Q: The target is a DUF1476 domain-containing protein from Rhizobium: MTSLDDRRRALEDKYILDLERSRKVRARRNRLLAEWVAAAIGRNDLEAYVDEVVATALASPEDQDLLRKIVVDFNAAGQAADEAFIREKMHDLMYTAAEAMEGEAATPS

The starting nanobody is: QLQLVESGGGLVQAGGSMRLSCAASRNIRTFDLGWHRQAPGKQRELVAKIGAAGTSYADSVKGRFTISRDNTKNTVYLQMNSLKVEDTAVYYCAASLFLPPWDYWGQGTQVTVSS

Predicted structure:
Amino acid sequence: MTSLDDRRRALEDKYILDLERSRKVRARRNRLLAEWVAAAIGRNDLEAYVDEVVATALASPEDQDLLRKIVVDFNAAGQAADEAFIREKMHDLMYTAAEAMEGEAATPS
Amino acid sequence: QLQLVESGGGLVQAGGSMRLSCAASRNIRTFDLGWHRQAPGKQRELVAKIGAAGTSYADSVKGRFTISRDNTKNTVYLQMNSLKVEDTAVYYCAASLFLPPWDYWGQGTQVTVSS
Repeated sequence: MTSLDDRRRALEDKYILDLERSRKVRARRNRLLAEWVAAAIGRNDLEAYVDEVVATALASPEDQDLLRKIVVDFNAAGQAADEAFIREKMHDLMYTAAEAMEGEAATPS
Repeated sequence: QLQLVESGGGLVQAGGSMRLSCAASRNIRTFDLGWHRQAPGKQRELVAKIGAAGTSYADSVKGRFTISRDNTKNTVYLQMNSLKVEDTAVYYCAASLFLPPWDYWGQGTQVTVSS
């Protein structure tokens, strides 16, 4: 085994880990988003709402479809929806989710 | 990690107007922001809120108070018009990043409405 082969394997392993981390961060963000929206629109059935959000995210990897669902859900609850605010919140929650995962990795039990 | 500082309170005659300001120590773009008040001997009450669903107001202040924000200045405002003696209270700026309850509070500013 040459040092070039070792480096190539390390880069491939990092790429796979980065993909897994990205998927985990997004999944955590989607749950945070569902919790936030459910509280905002008065959904008492949080786990059912989480399932709706997860199903939408699985059907389409684009945040635009998820944003569209959230706007519809606000309107269905009789509330205005500030789309720009909600879009920024979705982005902000990605960082919140990533930070939370980083904290868990830094403080093992 | 968010600090809120209210200003603009004071003494005003009934029927008058006053604008409160709340300066935030960082970007408030994605925070729910609210003004609360507490009159002597009463519980603190939410009077105005701005967030994902736009603005909302307590019935006692609808049509008289307006909440707004300037994200470029990290500041939220409460414009109070047609002030009444019963509006006399300490007014608090509050913020929530994620879920209720409100996580961040200012120190409060006294508003006194004299007849």

Every structure and binding outcome here is predicted by computation rather than measured.

What does D32A, in the binder's CDR1, do?

A: Predicted affinity decreases. The binder's D32 only grazes the target's W36 and F85, yet with alanine there the nanobody cannot be placed reliably. Such light contacts don't explain the loss.

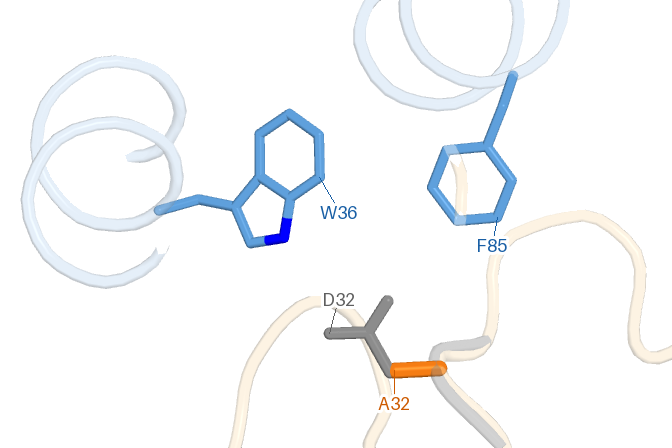
D32A is overlaid on the earlier pose beside target W36 and F85, with the old side chain gray, the new one orange and target residues blue. The close-ups each come from a single predicted structure, whose polar contacts are dashed; only those that persist from model to model count as bonds in the text.

Q: What about G51F/A52L, in CDR2?

A: The predicted effect is negative, and no dependable binding mode emerges. In the starting design, G51 sits at the edge of target D82 and F85, while A52 rests against target W36, F74 and F85 and shares a backbone hydrogen bond with D82. Larger side chains may crowd this close approach, though neither mutation can be blamed alone.

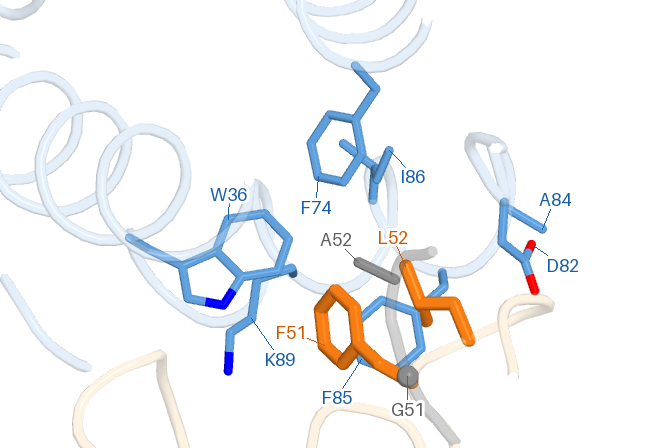
G51F/A52L is overlaid on the earlier pose near target W36, F74, D82 and F85.

Q: How does R29I fare in CDR1?

A: It lowers predicted affinity. Arginine lies against the target's E88 and forms a salt bridge with it. Isoleucine, short and branched, probably cannot reach far enough to replace that contact, and the candidate's placement is uncertain.

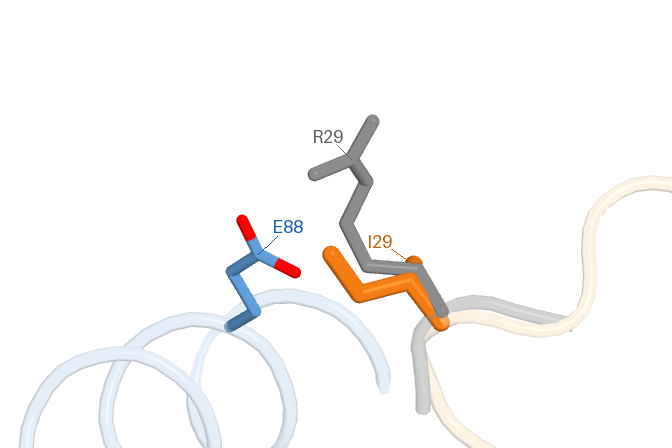
R29I is overlaid on the earlier pose beside target E88.

Q: And T30V/A52F/A53D, spanning both loops?

A: Predicted affinity falls, with no trustworthy model of the complex. The binder's T30 touches target E88, K89 and D92, with a backbone hydrogen bond to K89 and another hydrogen bond to D92. Valine has a similar shape but no hydroxyl. Meanwhile, A52F adds bulk against the target's aromatic rings, and A53D puts a charge where alanine meets target F74 and Q79. Any of these could contribute.

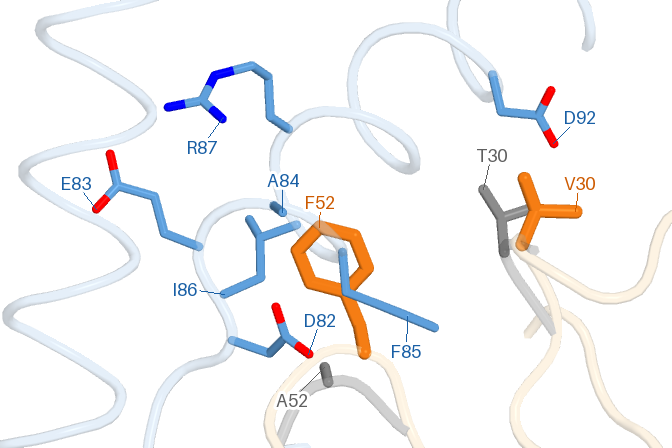
T30V and A52F are overlaid on the earlier pose near target D82, F85 and D92.

Q: What happens with R29K/G51M?

A: This pair has a negative predicted effect and leaves the binding mode unresolved. Lysine keeps the positive charge but may not reproduce arginine's geometry against target E88. Methionine adds a long side chain near target D82 and F85, and the two effects can't be separated.

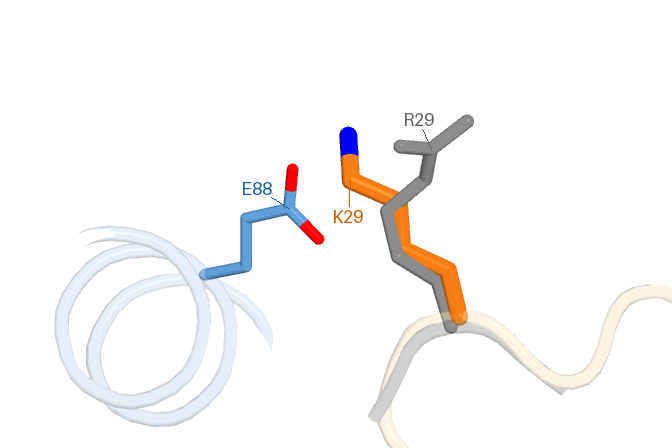
R29K is overlaid on the earlier pose next to target E88.

Q: And R29K/D32F/A53L?

A: Predicted affinity decreases again, so the starting design remains the best so far. The candidate alters the salt bridge partner of target E88, puts a ring near target W36 and F85, and enlarges the alanine touching target F74 and Q79. Without a credible pose, crowding is only a guess.

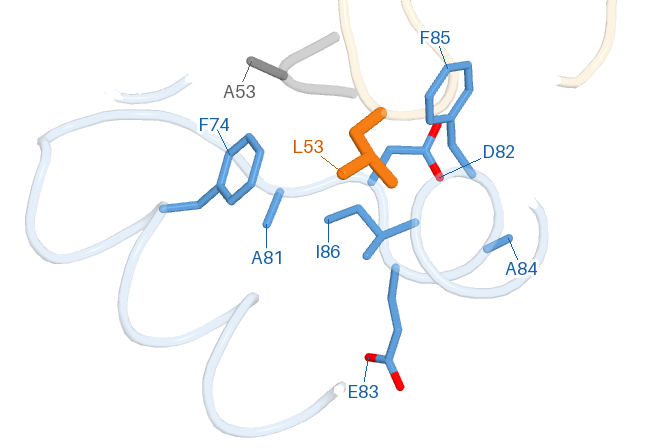
A53L is overlaid on the earlier pose near target F74, D82 and F85.

Q: What does T30S/F98H, in CDR1 and CDR3, do?

A: Predicted affinity increases, making this the best design so far. Serine keeps the hydrogen bonds to target K89 and D92, although it no longer packs against D92. The old F98 lies against target L32, E35, W36 and L93. Histidine gives up the W36 contact but adds hydrogen bonds to E35 and the backbone of L32. A ring with polar nitrogens plausibly suits this partly greasy, partly acidic patch, but the gain belongs to the pair.

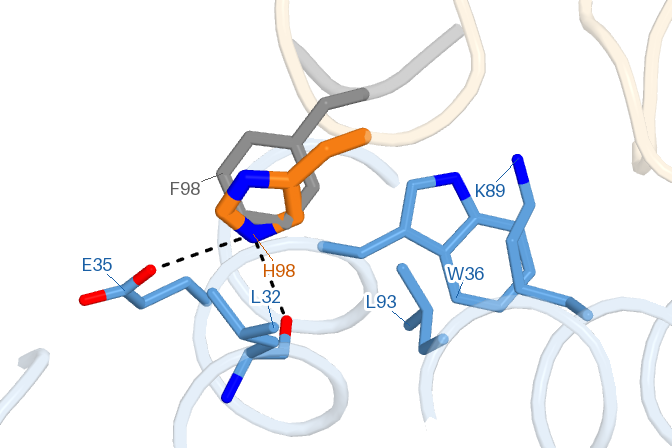
F98H is shown among target L32, E35, W36, K89 and L93.

Q: Building on that, what about S30N/A52G?

A: The predicted effect is strongly negative, and the nanobody has no clear placement. Asparagine may fit poorly where serine bonds to target K89 and D92. Glycine removes the methyl group that meets target W36, F74 and F85, and it may also loosen CDR2.

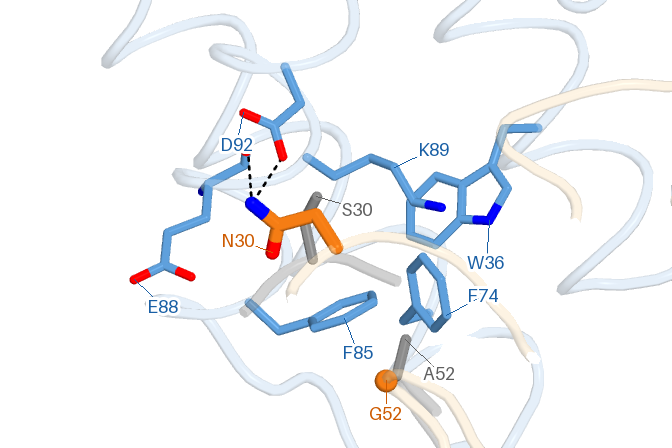
S30N/A52G is shown with target W36, F74, F85, K89 and D92.

Q: How does L97H, in CDR3, compare?

A: It raises predicted affinity and is carried forward. The backbone hydrogen bond to target K89 persists, while leucine's contact with target D92 disappears. Next door, the binder's H98 trades contact with target L93 for W36. A polar ring may sit better beside the charged K89 and D92, or help position the loop, but the contacts don't settle this.

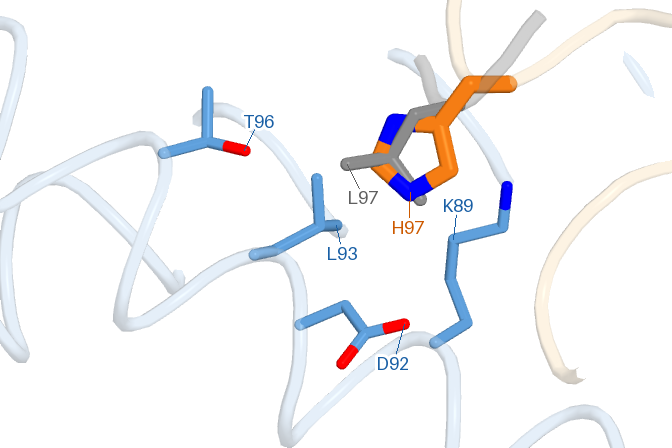
L97H is shown beside target K89, D92, L93 and T96.

Q: What if S30T restores the threonine?

A: Predicted affinity drops sharply, so serine stays. Threonine keeps the same hydrogen bonds and the packing against target E88 and K89, and even adds contact with D92. Nothing in those contacts accounts for the drop.

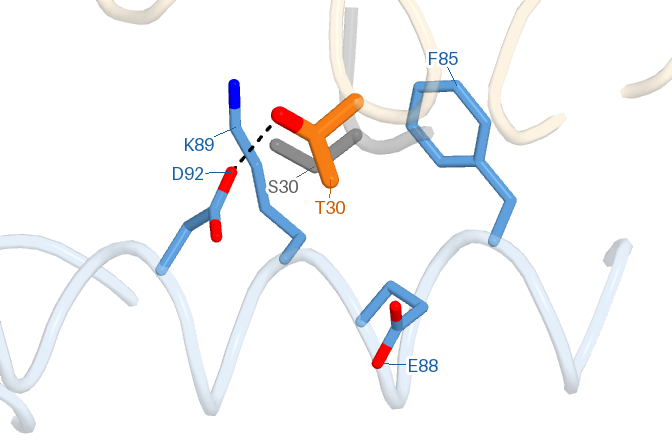
S30T is shown with target F85, E88, K89 and D92.

Q: And R29Q/G51L/H98I, across all three loops?

A: There is a large decrease in predicted affinity, with no reliable pose. Glutamine cannot form the salt bridge to target E88, and leucine adds bulk near target D82 and F85. Isoleucine removes the ring that meets target L32, E35 and W36 and hydrogen bonds to the L32 backbone. Their separate shares are unknown.

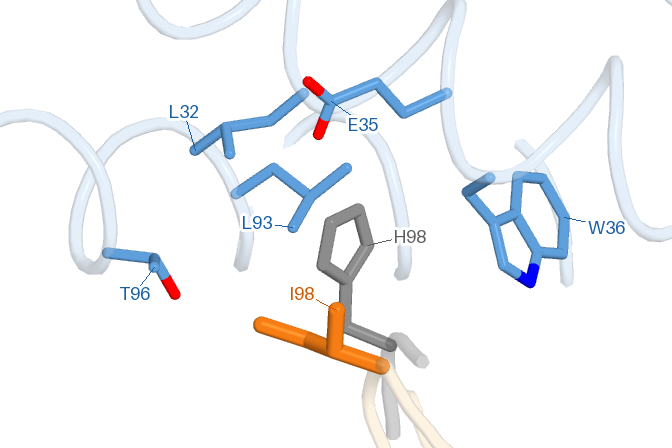
H98I is overlaid on the earlier pose among target L32, E35, W36 and L93.

Q: What does G51I do alone?

A: Its predicted effect is strongly negative. Glycine only skims target D82 and F85, whereas isoleucine settles against target W36 and A40. The binder's D32 gains a hydrogen bond to W36, and its L99 gains contact there too. However, the binder's R29 moves its packing from target E88 to F85, and S30 stops packing against target E88 and K89. The CDR1 losses may outweigh the gains.

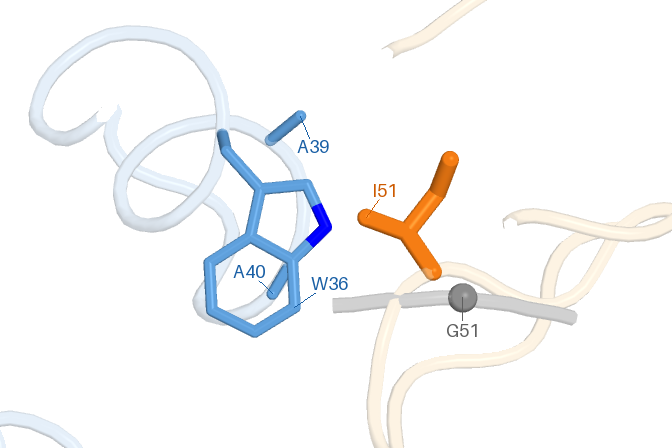
G51I is shown near target W36, A39 and A40, with the old binder overlaid on the new pose.

Q: What about D32I/G51L?

A: Predicted affinity falls steeply, and the complex cannot be modelled with confidence. Both original residues make only glancing contact, D32 with target W36 and F85, and G51 with target D82 and F85. Two hydrophobic replacements might crowd that region, but the cause is unclear.

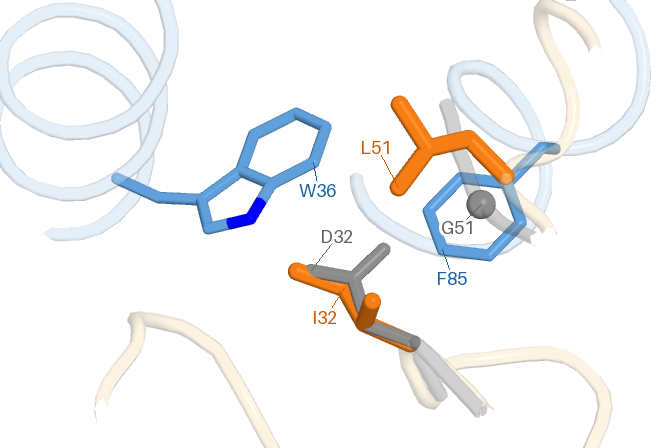
D32I/G51L is overlaid on the earlier pose beside target W36 and F85.

Q: And D32F by itself?

A: The predicted effect is again strongly negative. Phenylalanine could in principle stack with target W36 or F85, which aspartate just brushes, but no convincing pose results. Since alanine also does worse here, aspartate's polarity may matter more than its size.

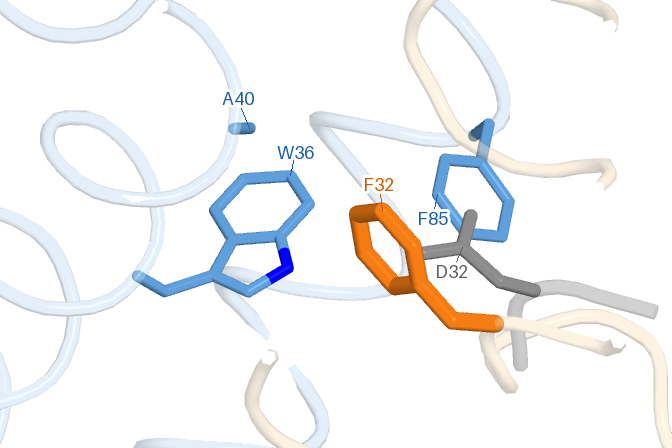
D32F is shown with target W36, A40 and F85.

Q: How does H97A fare?

A: Predicted affinity decreases greatly. Alanine retains the backbone hydrogen bond to target K89, but the binder's neighbouring H98 loses its bond to the target's L32 backbone and its packing against E35. This suggests that the side chain at 97 helps hold CDR3 in position.

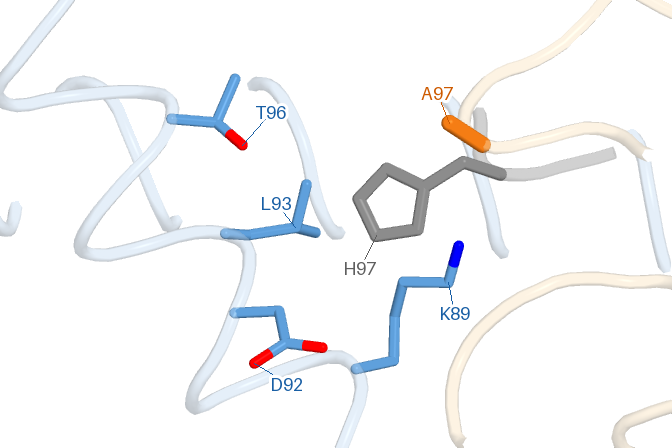
H97A is shown beside target K89, D92, L93 and T96.

Q: What happens with R29Y/S30T/G51I?

A: The predicted effect is positive, and all three mutations are kept. Tyrosine exchanges the salt bridge for packing against both F85 and E88 of the target. Threonine adds contact with target D92, and isoleucine reaches target A40. The pose shifts, so that the binder's D32 hydrogen bonds to target W36 and L99 leans on that same ring. In exchange, the binder's A52 loses its backbone bond to target D82, and H98 loses its bond to target L32 and its packing against E35.

S30T and G51I are each strongly unfavorable alone in the predictions. Tyrosine may support a pose that accommodates them, although no candidate isolates its part.

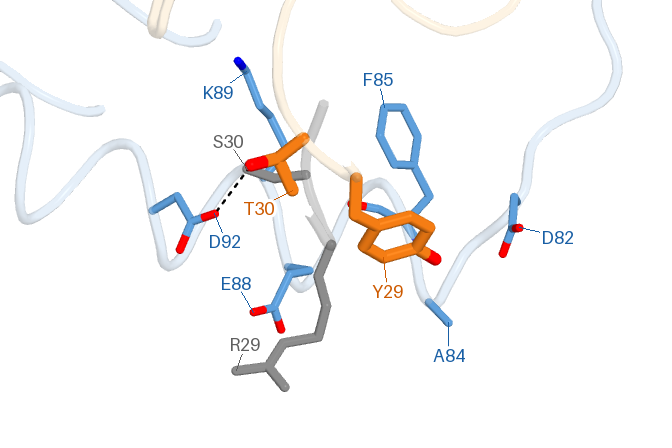
R29Y and S30T are shown with target F85, E88, K89 and D92.

Q: Which design is best overall?

A: The one carrying R29Y/G51I/L97H/F98H relative to the start, with threonine back at position 30: QLQLVESGGGLVQAGGSMRLSCAASRNIYTFDLGWHRQAPGKQRELVAKIIAAGTSYADSVKGRFTISRDNTKNTVYLQMNSLKVEDTAVYYCAASHHLPPWDYWGQGTQVTVSS

Its predicted affinity is far higher than the starting design's, and the modelled interface is moderately confident.

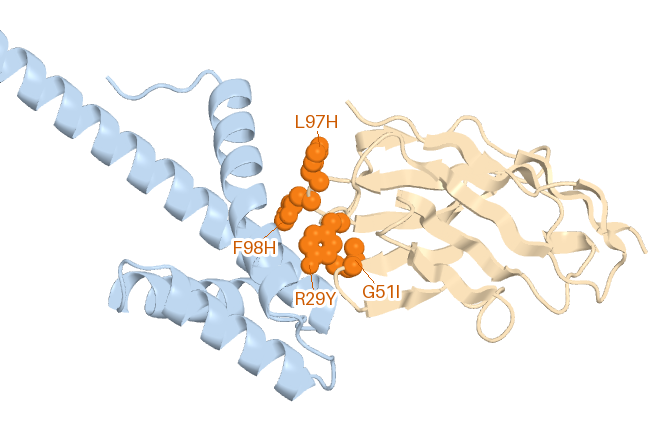
The final complex shows the target in pale blue and the binder in pale orange, with side chains that differ from the start as orange spheres.

Q: What does this target want from a binder?

A: The predictions favor ring and aliphatic packing on its helices, supported by hydrogen bonds. In CDR1, that means a far-reaching side chain at 29, with tyrosine covering target F85 and E88 in the best design. Position 30 favors a small hydroxyl residue bonding to target K89 and D92, and position 32 an aspartate bonding to target W36.

In CDR2, they favor a small alanine at 52 against target W36 and F74. Isoleucine at 51, against target A40, comes out ahead only alongside the binder's Y29 and T30.

In CDR3, they favor histidine at 97, with its backbone bond to target K89, and histidine at 98, which meets target L32, W36 and L93 and hydrogen bonds to E35. The binder's L99 supplies aliphatic packing against target E35, W36 and A39.

The predictions disfavor hydrophobic replacements at 32, isoleucine at 29 and alanine at 97. Candidates that enlarge or remove the side chain at 52 also do worse, though always with other mutations present. Positions 29, 30 and 51 are best judged together, since a mutation that lowers predicted affinity alone can belong to a combination that raises it.